Changes to a minibinder against a Buchananella hordeovulneris NTP pyrophosphohydrolase

The starting design was a 68-residue minibinder modelled against an NTP pyrophosphohydrolase from Buchananella hordeovulneris, possibly a single domain of it. All structures and outcomes here were computed, and none was tested by experiment.

Target sequence: MLTYECVIYSPQGIDECFEWWPHDPSRFADEIESLLRDPGFVDGHECVALKVWRAPEGQFPSDFPARAIVKETYLRCRGAHQAMIVESRVTRPDRTFDHYIASRMPVADPAAWESVTWLGKDGDICSVDVHPEEVFTGEQAVPIFRAYIEQQEFPSRVQWRRVGD

Starting design: MDREYLLRYRRDDDDRPVLLEVSYRDEDGDVHTIDDSEIRDGVDRIFDSSDPRDGTAARVRAYLERVL

Folding the sequences together gives this model.
Amino acid sequence: MLTYECVIYSPQGIDECFEWWPHDPSRFADEIESLLRDPGFVDGHECVALKVWRAPEGQFPSDFPARAIVKETYLRCRGAHQAMIVESRVTRPDRTFDHYIASRMPVADPAAWESVTWLGKDGDICSVDVHPEEVFTGEQAVPIFRAYIEQQEFPSRVQWRRVGD
Amino acid sequence: MDREYLLRYRRDDDDRPVLLEVSYRDEDGDVHTIDDSEIRDGVDRIFDSSDPRDGTAARVRAYLERVL
Repeated sequence: MLTYECVIYSPQGIDECFEWWPHDPSRFADEIESLLRDPGFVDGHECVALKVWRAPEGQFPSDFPARAIVKETYLRCRGAHQAMIVESRVTRPDRTFDHYIASRMPVADPAAWESVTWLGKDGDICSVDVHPEEVFTGEQAVPIFRAYIEQQEFPSRVQWRRVGD
Repeated sequence: MDREYLLRYRRDDDDRPVLLEVSYRDEDGDVHTIDDSEIRDGVDRIFDSSDPRDGTAARVRAYLERVL
């Protein structure tokens, strides 16, 4: 039985988490979808990111400390409903990792960049420069999160650009 | 039973989960937040008495299955 936790991030750094029981990936994915589709939930200032990670089989996410290495392999969105990035990370036992940014379609112009922003600690504006095809609405992010949760894979049409942390 | 629960929590400075809300789906598919004070007090006692690493979530589920 595979169990997922969603971590909801705020600028204050007080993270809220949730999990679904029984461990039903479809029900968990439905909850994530409802949050992503809500224009007022991930707004870039009260909620700035959602992260989903999977506990090892037979274990509960709430039993792991916040800094457990298993929590460092994940799918995350950052930004706001109208403009967010979608990222994946694979972290190895030695804490080295590969980090990726999703694209809705192949990047047409590698020289074209735009910023995705969200409110950070102390009221600072955080930003990341990405290609225009790497900017998602919440609705556009849903298929990626659902495939990750229900199928442990990504939709084949989604491209991934390897990036540094 | 077929009850489905959504557990929402945060973690305190000692990395212990602090329960914020439990919701369940009834037999008609309607979602309810558990706000009955006696039931919520029972859940809170489990959280207060448990090491998170000892399966607190499983104990909360077992309790709710008995009282709901």

The binder's first strand ran alongside a target strand, with Y5, L7 and Y9 making backbone hydrogen bonds to target W21, E19 and C17, respectively. Binder E4 formed a salt bridge with target R27. The binder's second helix lay against target W21, P22 and F60, while binder R11 and D15 reached the target loop around A66.

The first variant was R8Y, in the binder's first strand, where the arginine formed a salt bridge with target E16 and lay against F18. With this change, binding was predicted to be comparable to that of the starting design. The tyrosine rested on both target residues, suggesting that packing could stand in for the charge pair. R8 stayed.

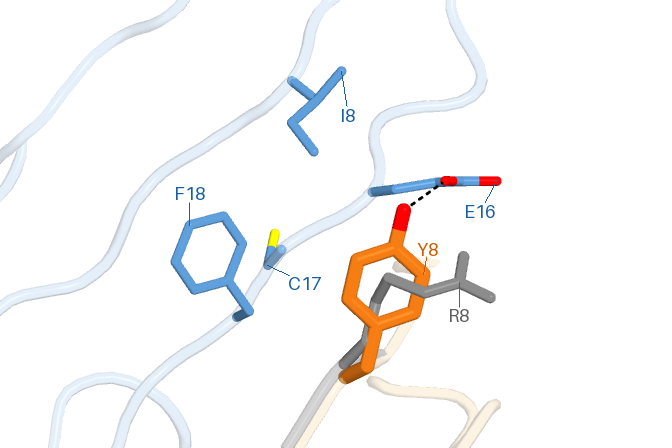
R8Y beside target E16 and F18, with the old side chain in gray, the new one in orange and target residues in blue. Dashes in these pictures mark polar contacts in a single prediction; the text counts only contacts that most of the models share.

R11V, farther along that strand, replaced an arginine that hydrogen-bonded to the backbone of target S62 and F64, touched A66 and sat near the like-charged K71. The change weakened predicted binding and was dropped. Valine only grazed A66, and binder D15 lost its hydrogen bond to that residue's backbone. A short, nonpolar side chain probably could not reach and hold this loop.

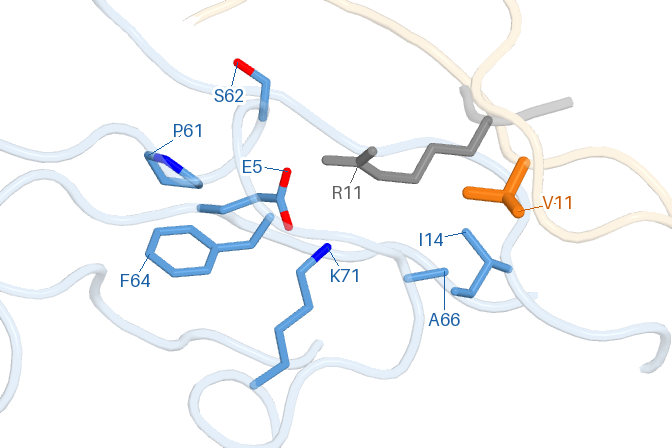
R11V with target S62, F64, A66 and K71.

L6R changed a first-strand leucine that sat against target F18 and W20. The binder with L6R was predicted to outbind the starting design and became the best design so far. Arginine kept both aromatic contacts and added a salt bridge to target E31. Elsewhere, binder V31 met target W20, and binder R61 left target P22. Arginine likely suited the site because its long stem could cover the rings while its tip reached the acid.

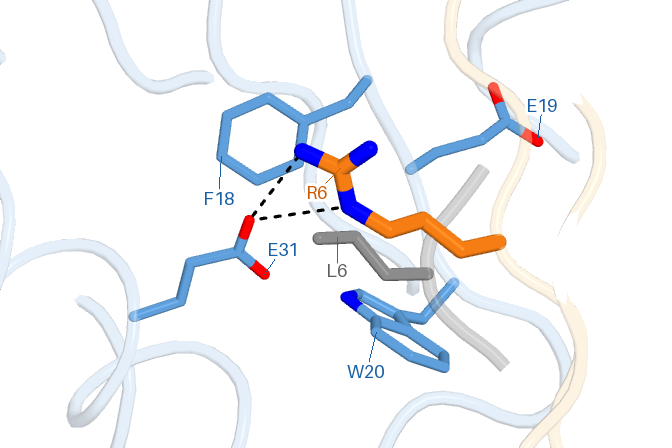
L6R with target F18, W20 and E31.

L7F altered the next residue, which paired with the backbone of target E19 and leaned on W21. Computed binding was diminished, so L7 was retained. Phenylalanine kept those interactions and also touched E19's side of the site, but binder V31 lost target W20, and binder T56 and A57 lost their backbone hydrogen bonds to target D63. The larger ring may have nudged the binder out of position.

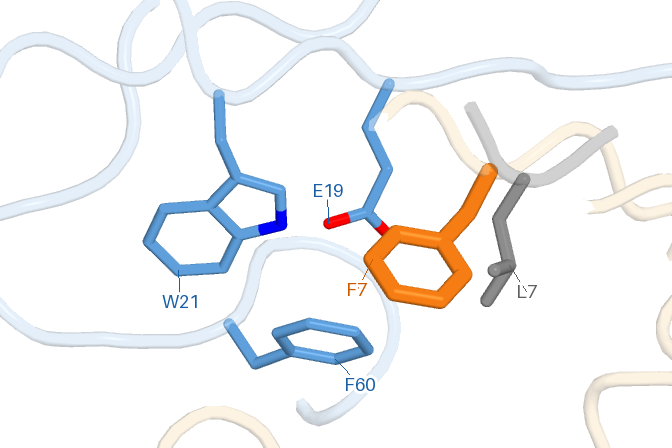
L7F with target E19, W21 and F60.

R6E reversed the charge of the arginine that lay across target F18 and W20 and paired with E31. It appeared to impair binding in the model, and R6 stayed. Glutamate still touched W20 but lost F18 and put a negative charge near E31. Binder R25 and V31 also left target W20, and binder A57 lost its bond to target D63. Together with L6R, this suggested a site that rewards aromatic coverage and positive charge.

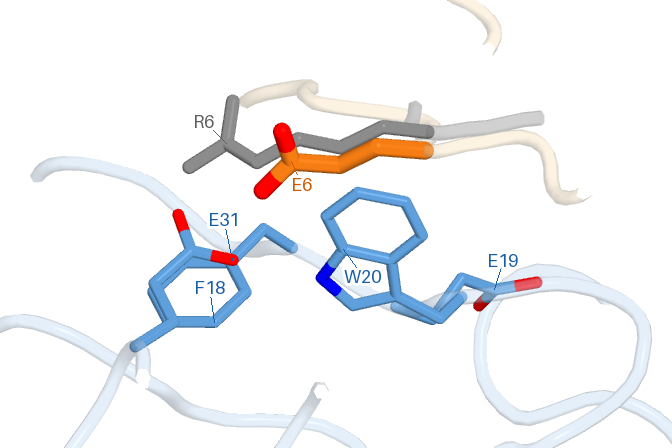
R6E with target F18, W20 and E31.

T56N, in the second helix, replaced a threonine whose backbone hydrogen-bonded to target D63. Edited this way, the binder was expected to bind about as strongly as the best design so far. Asparagine made only glancing contact with D63, and binder P52 lost touch with it too, so these contacts seemed to matter little by themselves. The change was not kept.

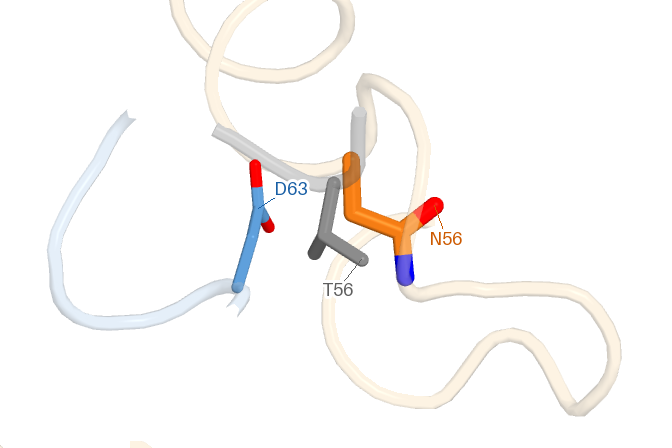
T56N beside target D63.

R61Y changed a second-helix arginine that by then rested on target W21. With this change, predicted binding was far better, and the variant became the best design so far. Tyrosine fitted against target W21 and F60 and hydrogen-bonded to E19. Binder E65 gained contact with W21, while binder L7, A57 and V60 lost it. A ring between aromatic neighbours, anchored by its hydroxyl, probably outweighed those losses.

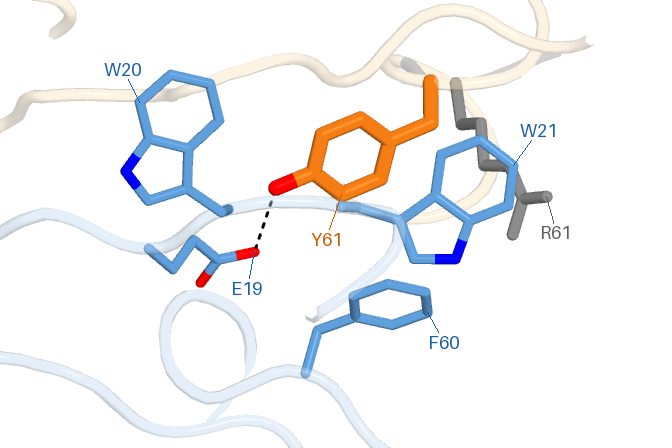
R61Y with target E19, W21 and F60.

Y9G removed a first-strand side chain that hydrogen-bonded to target E5 and the backbone of S62, and lay against C17 and S62. The change greatly weakened predicted binding and was discarded. Only the backbone pairing with C17 survived. The tyrosine had apparently tied the target's sheet and its S62 region to the binder, and flexible glycine may also have loosened the binder's strand.

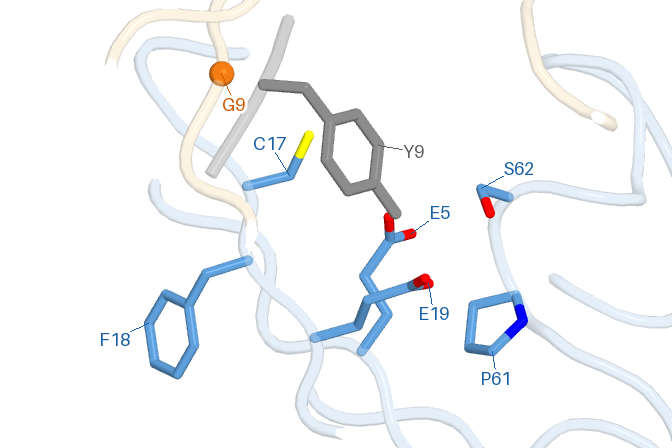
Y9G with target E5, C17 and S62.

R8V returned to the arginine that paired with target E16 and touched F18. The binder with R8V roughly matched the best design so far in predicted binding. Valine touched only E16, while binder Y9 gained packing against target E5. As with R8Y, the salt bridge looked dispensable, and here so did the F18 contact. R8 again stayed.

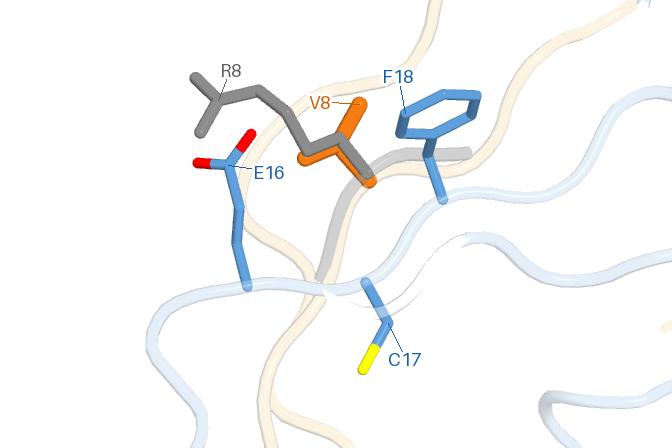
R8V with target E16 and F18.

R11Y revisited the arginine that bonded to the backbone of target S62 and F64, touched A66 and lay near K71. Modelled binding was enhanced, making this the best design so far. Tyrosine kept the F64 bond, nestled against target C17, P65 and A66, and hydrogen-bonded to K71. Binder Y9 also gained packing against target E5 and E19. Unlike valine, tyrosine could span the site, and it likely helped further by replacing charge repulsion with a hydrogen bond.

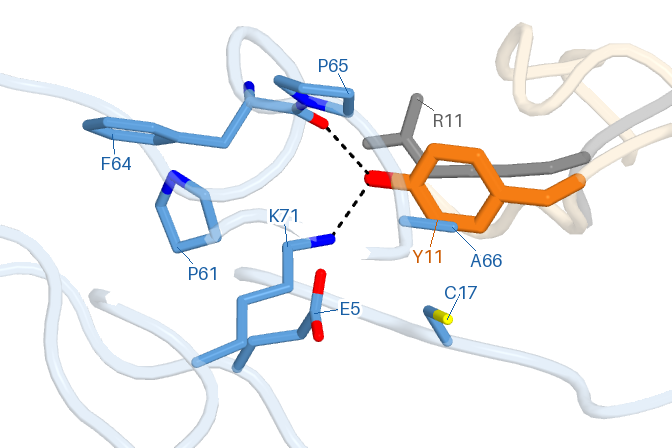
R11Y with target C17, F64, P65, A66 and K71.

D54A changed a binder loop residue that only brushed target D63. It appeared to have no real effect on computed binding and was not adopted. Alanine was just as peripheral, and binder Y9 lost its packing against target E19. The two acids had probably been too loosely associated for removing one to help.

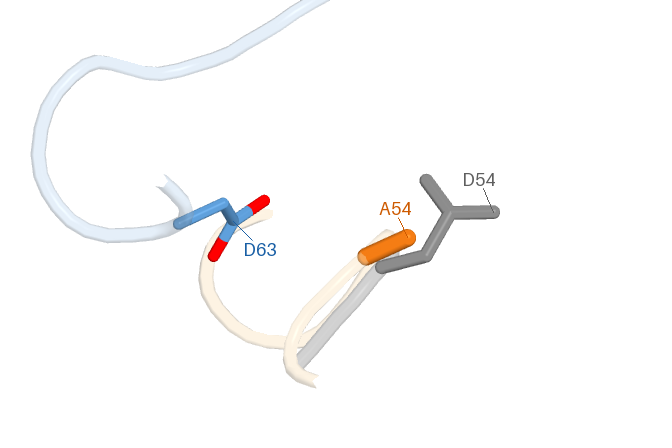
D54A near target D63.

G55E added a side chain at the next loop position, which also skimmed target D63. So edited, the binder was expected to bind about as strongly as before. Glutamate hardly met D63, which may explain why its charge was tolerated, and binder Y11 lost contact with target P65. G55 was retained.

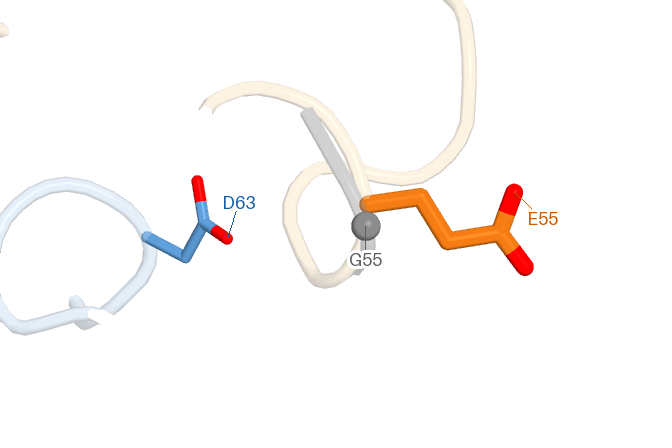
G55E near target D63.

R3G removed an arginine near the binder's N-terminus that had only marginal contact with target W21 and P22. With this change, predicted binding was comparable to that of the best design so far. Glycine remained at the fringe, suggesting that the arginine had contributed little. The change was not carried forward.

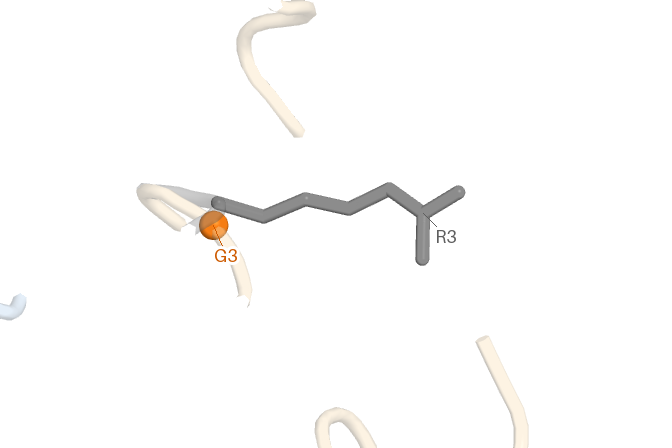
R3G, with no target residue close enough to be drawn.

A58R lengthened a second-helix residue that just reached target F60. It left predicted binding essentially unchanged, and A58 stayed. Arginine did settle against F60, but the added contact brought no evident benefit, and the contacts did not show why.

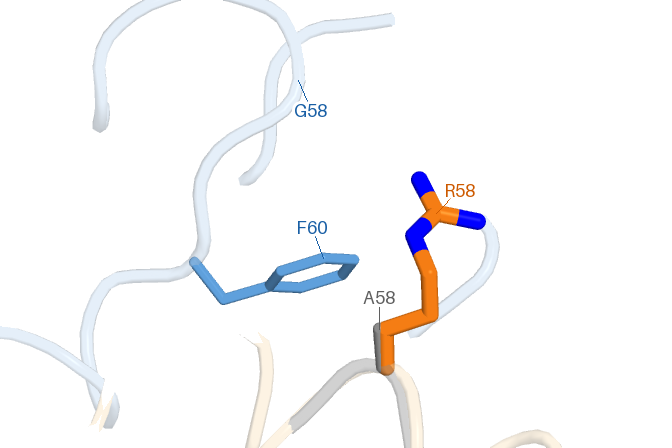
A58R with target G58 and F60.

R25S shortened a second-strand arginine that lay against target W20 and R27, despite sharing the latter's charge. The binder with R25S was predicted to underperform the best design so far and was set aside. Serine scarcely reached either residue, and binder Y9 lost its packing against target E19. The long side chain's packing was probably worth more than relief from the repulsion.

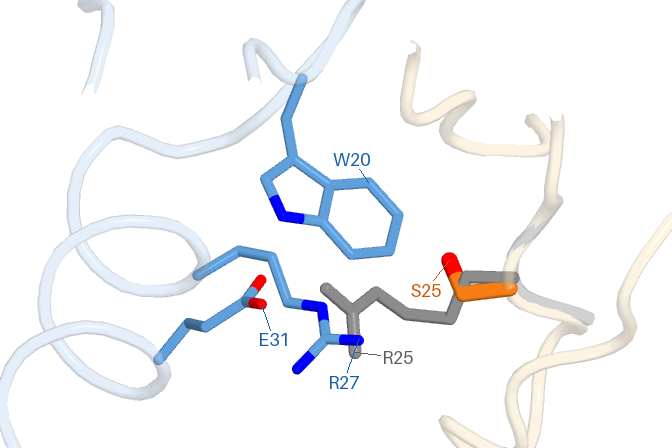
R25S with target W20, R27 and E31.

R66E reversed the charge of a second-helix residue with no lasting target contact. Computed binding was preserved. Glutamate made no stable contact either, consistent with a position outside the interface, and R66 was kept.

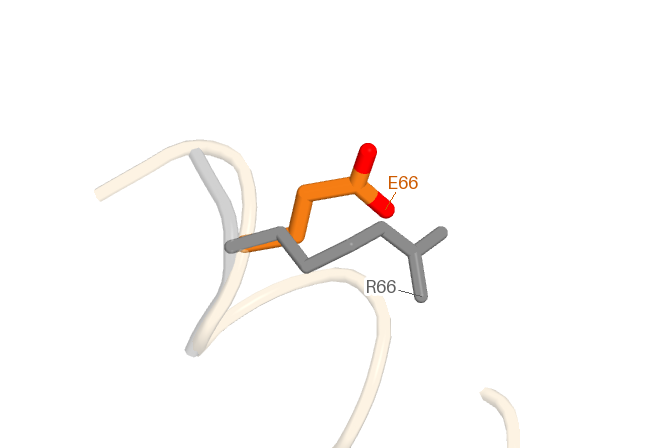
R66E, with no target residue near enough to be drawn.

The best design overall carried L6R, R61Y and R11Y. Its interface was modelled with confidence, and its predicted binding was far better than that of the starting design.

Final design: MDREYRLRYRYDDDDRPVLLEVSYRDEDGDVHTIDDSEIRDGVDRIFDSSDPRDGTAARVYAYLERVL

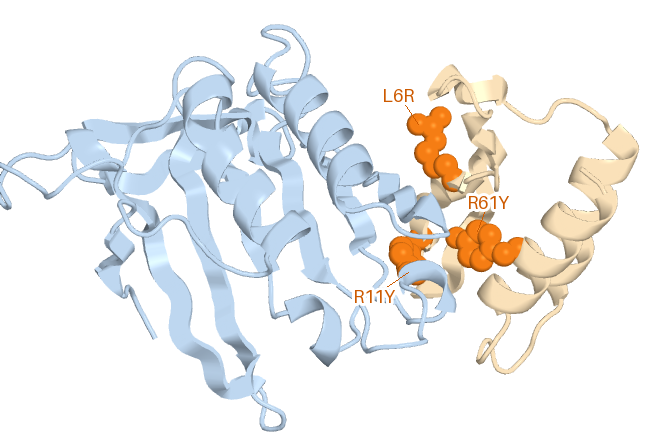
The whole final complex, with the target in pale blue, the binder in pale orange and side chains that differ from the start as orange spheres.

For this target, the predictions favored a binder strand paired with target C17 to W21, with long or aromatic side chains at specific sites. Binder position 6 did best with arginine, covering target F18 and W20 and pairing with E31. Tyrosine, offering both a ring and a hydrogen-bonding tip, was favored at binder position 9 by target E5 and S62, at position 11 by target F64 and K71, and at position 61 by target E19, W21 and F60. Binder position 25 benefited from a side chain long enough to reach target W20 and R27.

Binder positions 3, 8, 54, 55, 56, 58 and 66 tolerated the changes tried, without clear gain. The predictions argued against an acid at position 6, phenylalanine in place of leucine at position 7, and small side chains at positions 11, 25 and especially 9.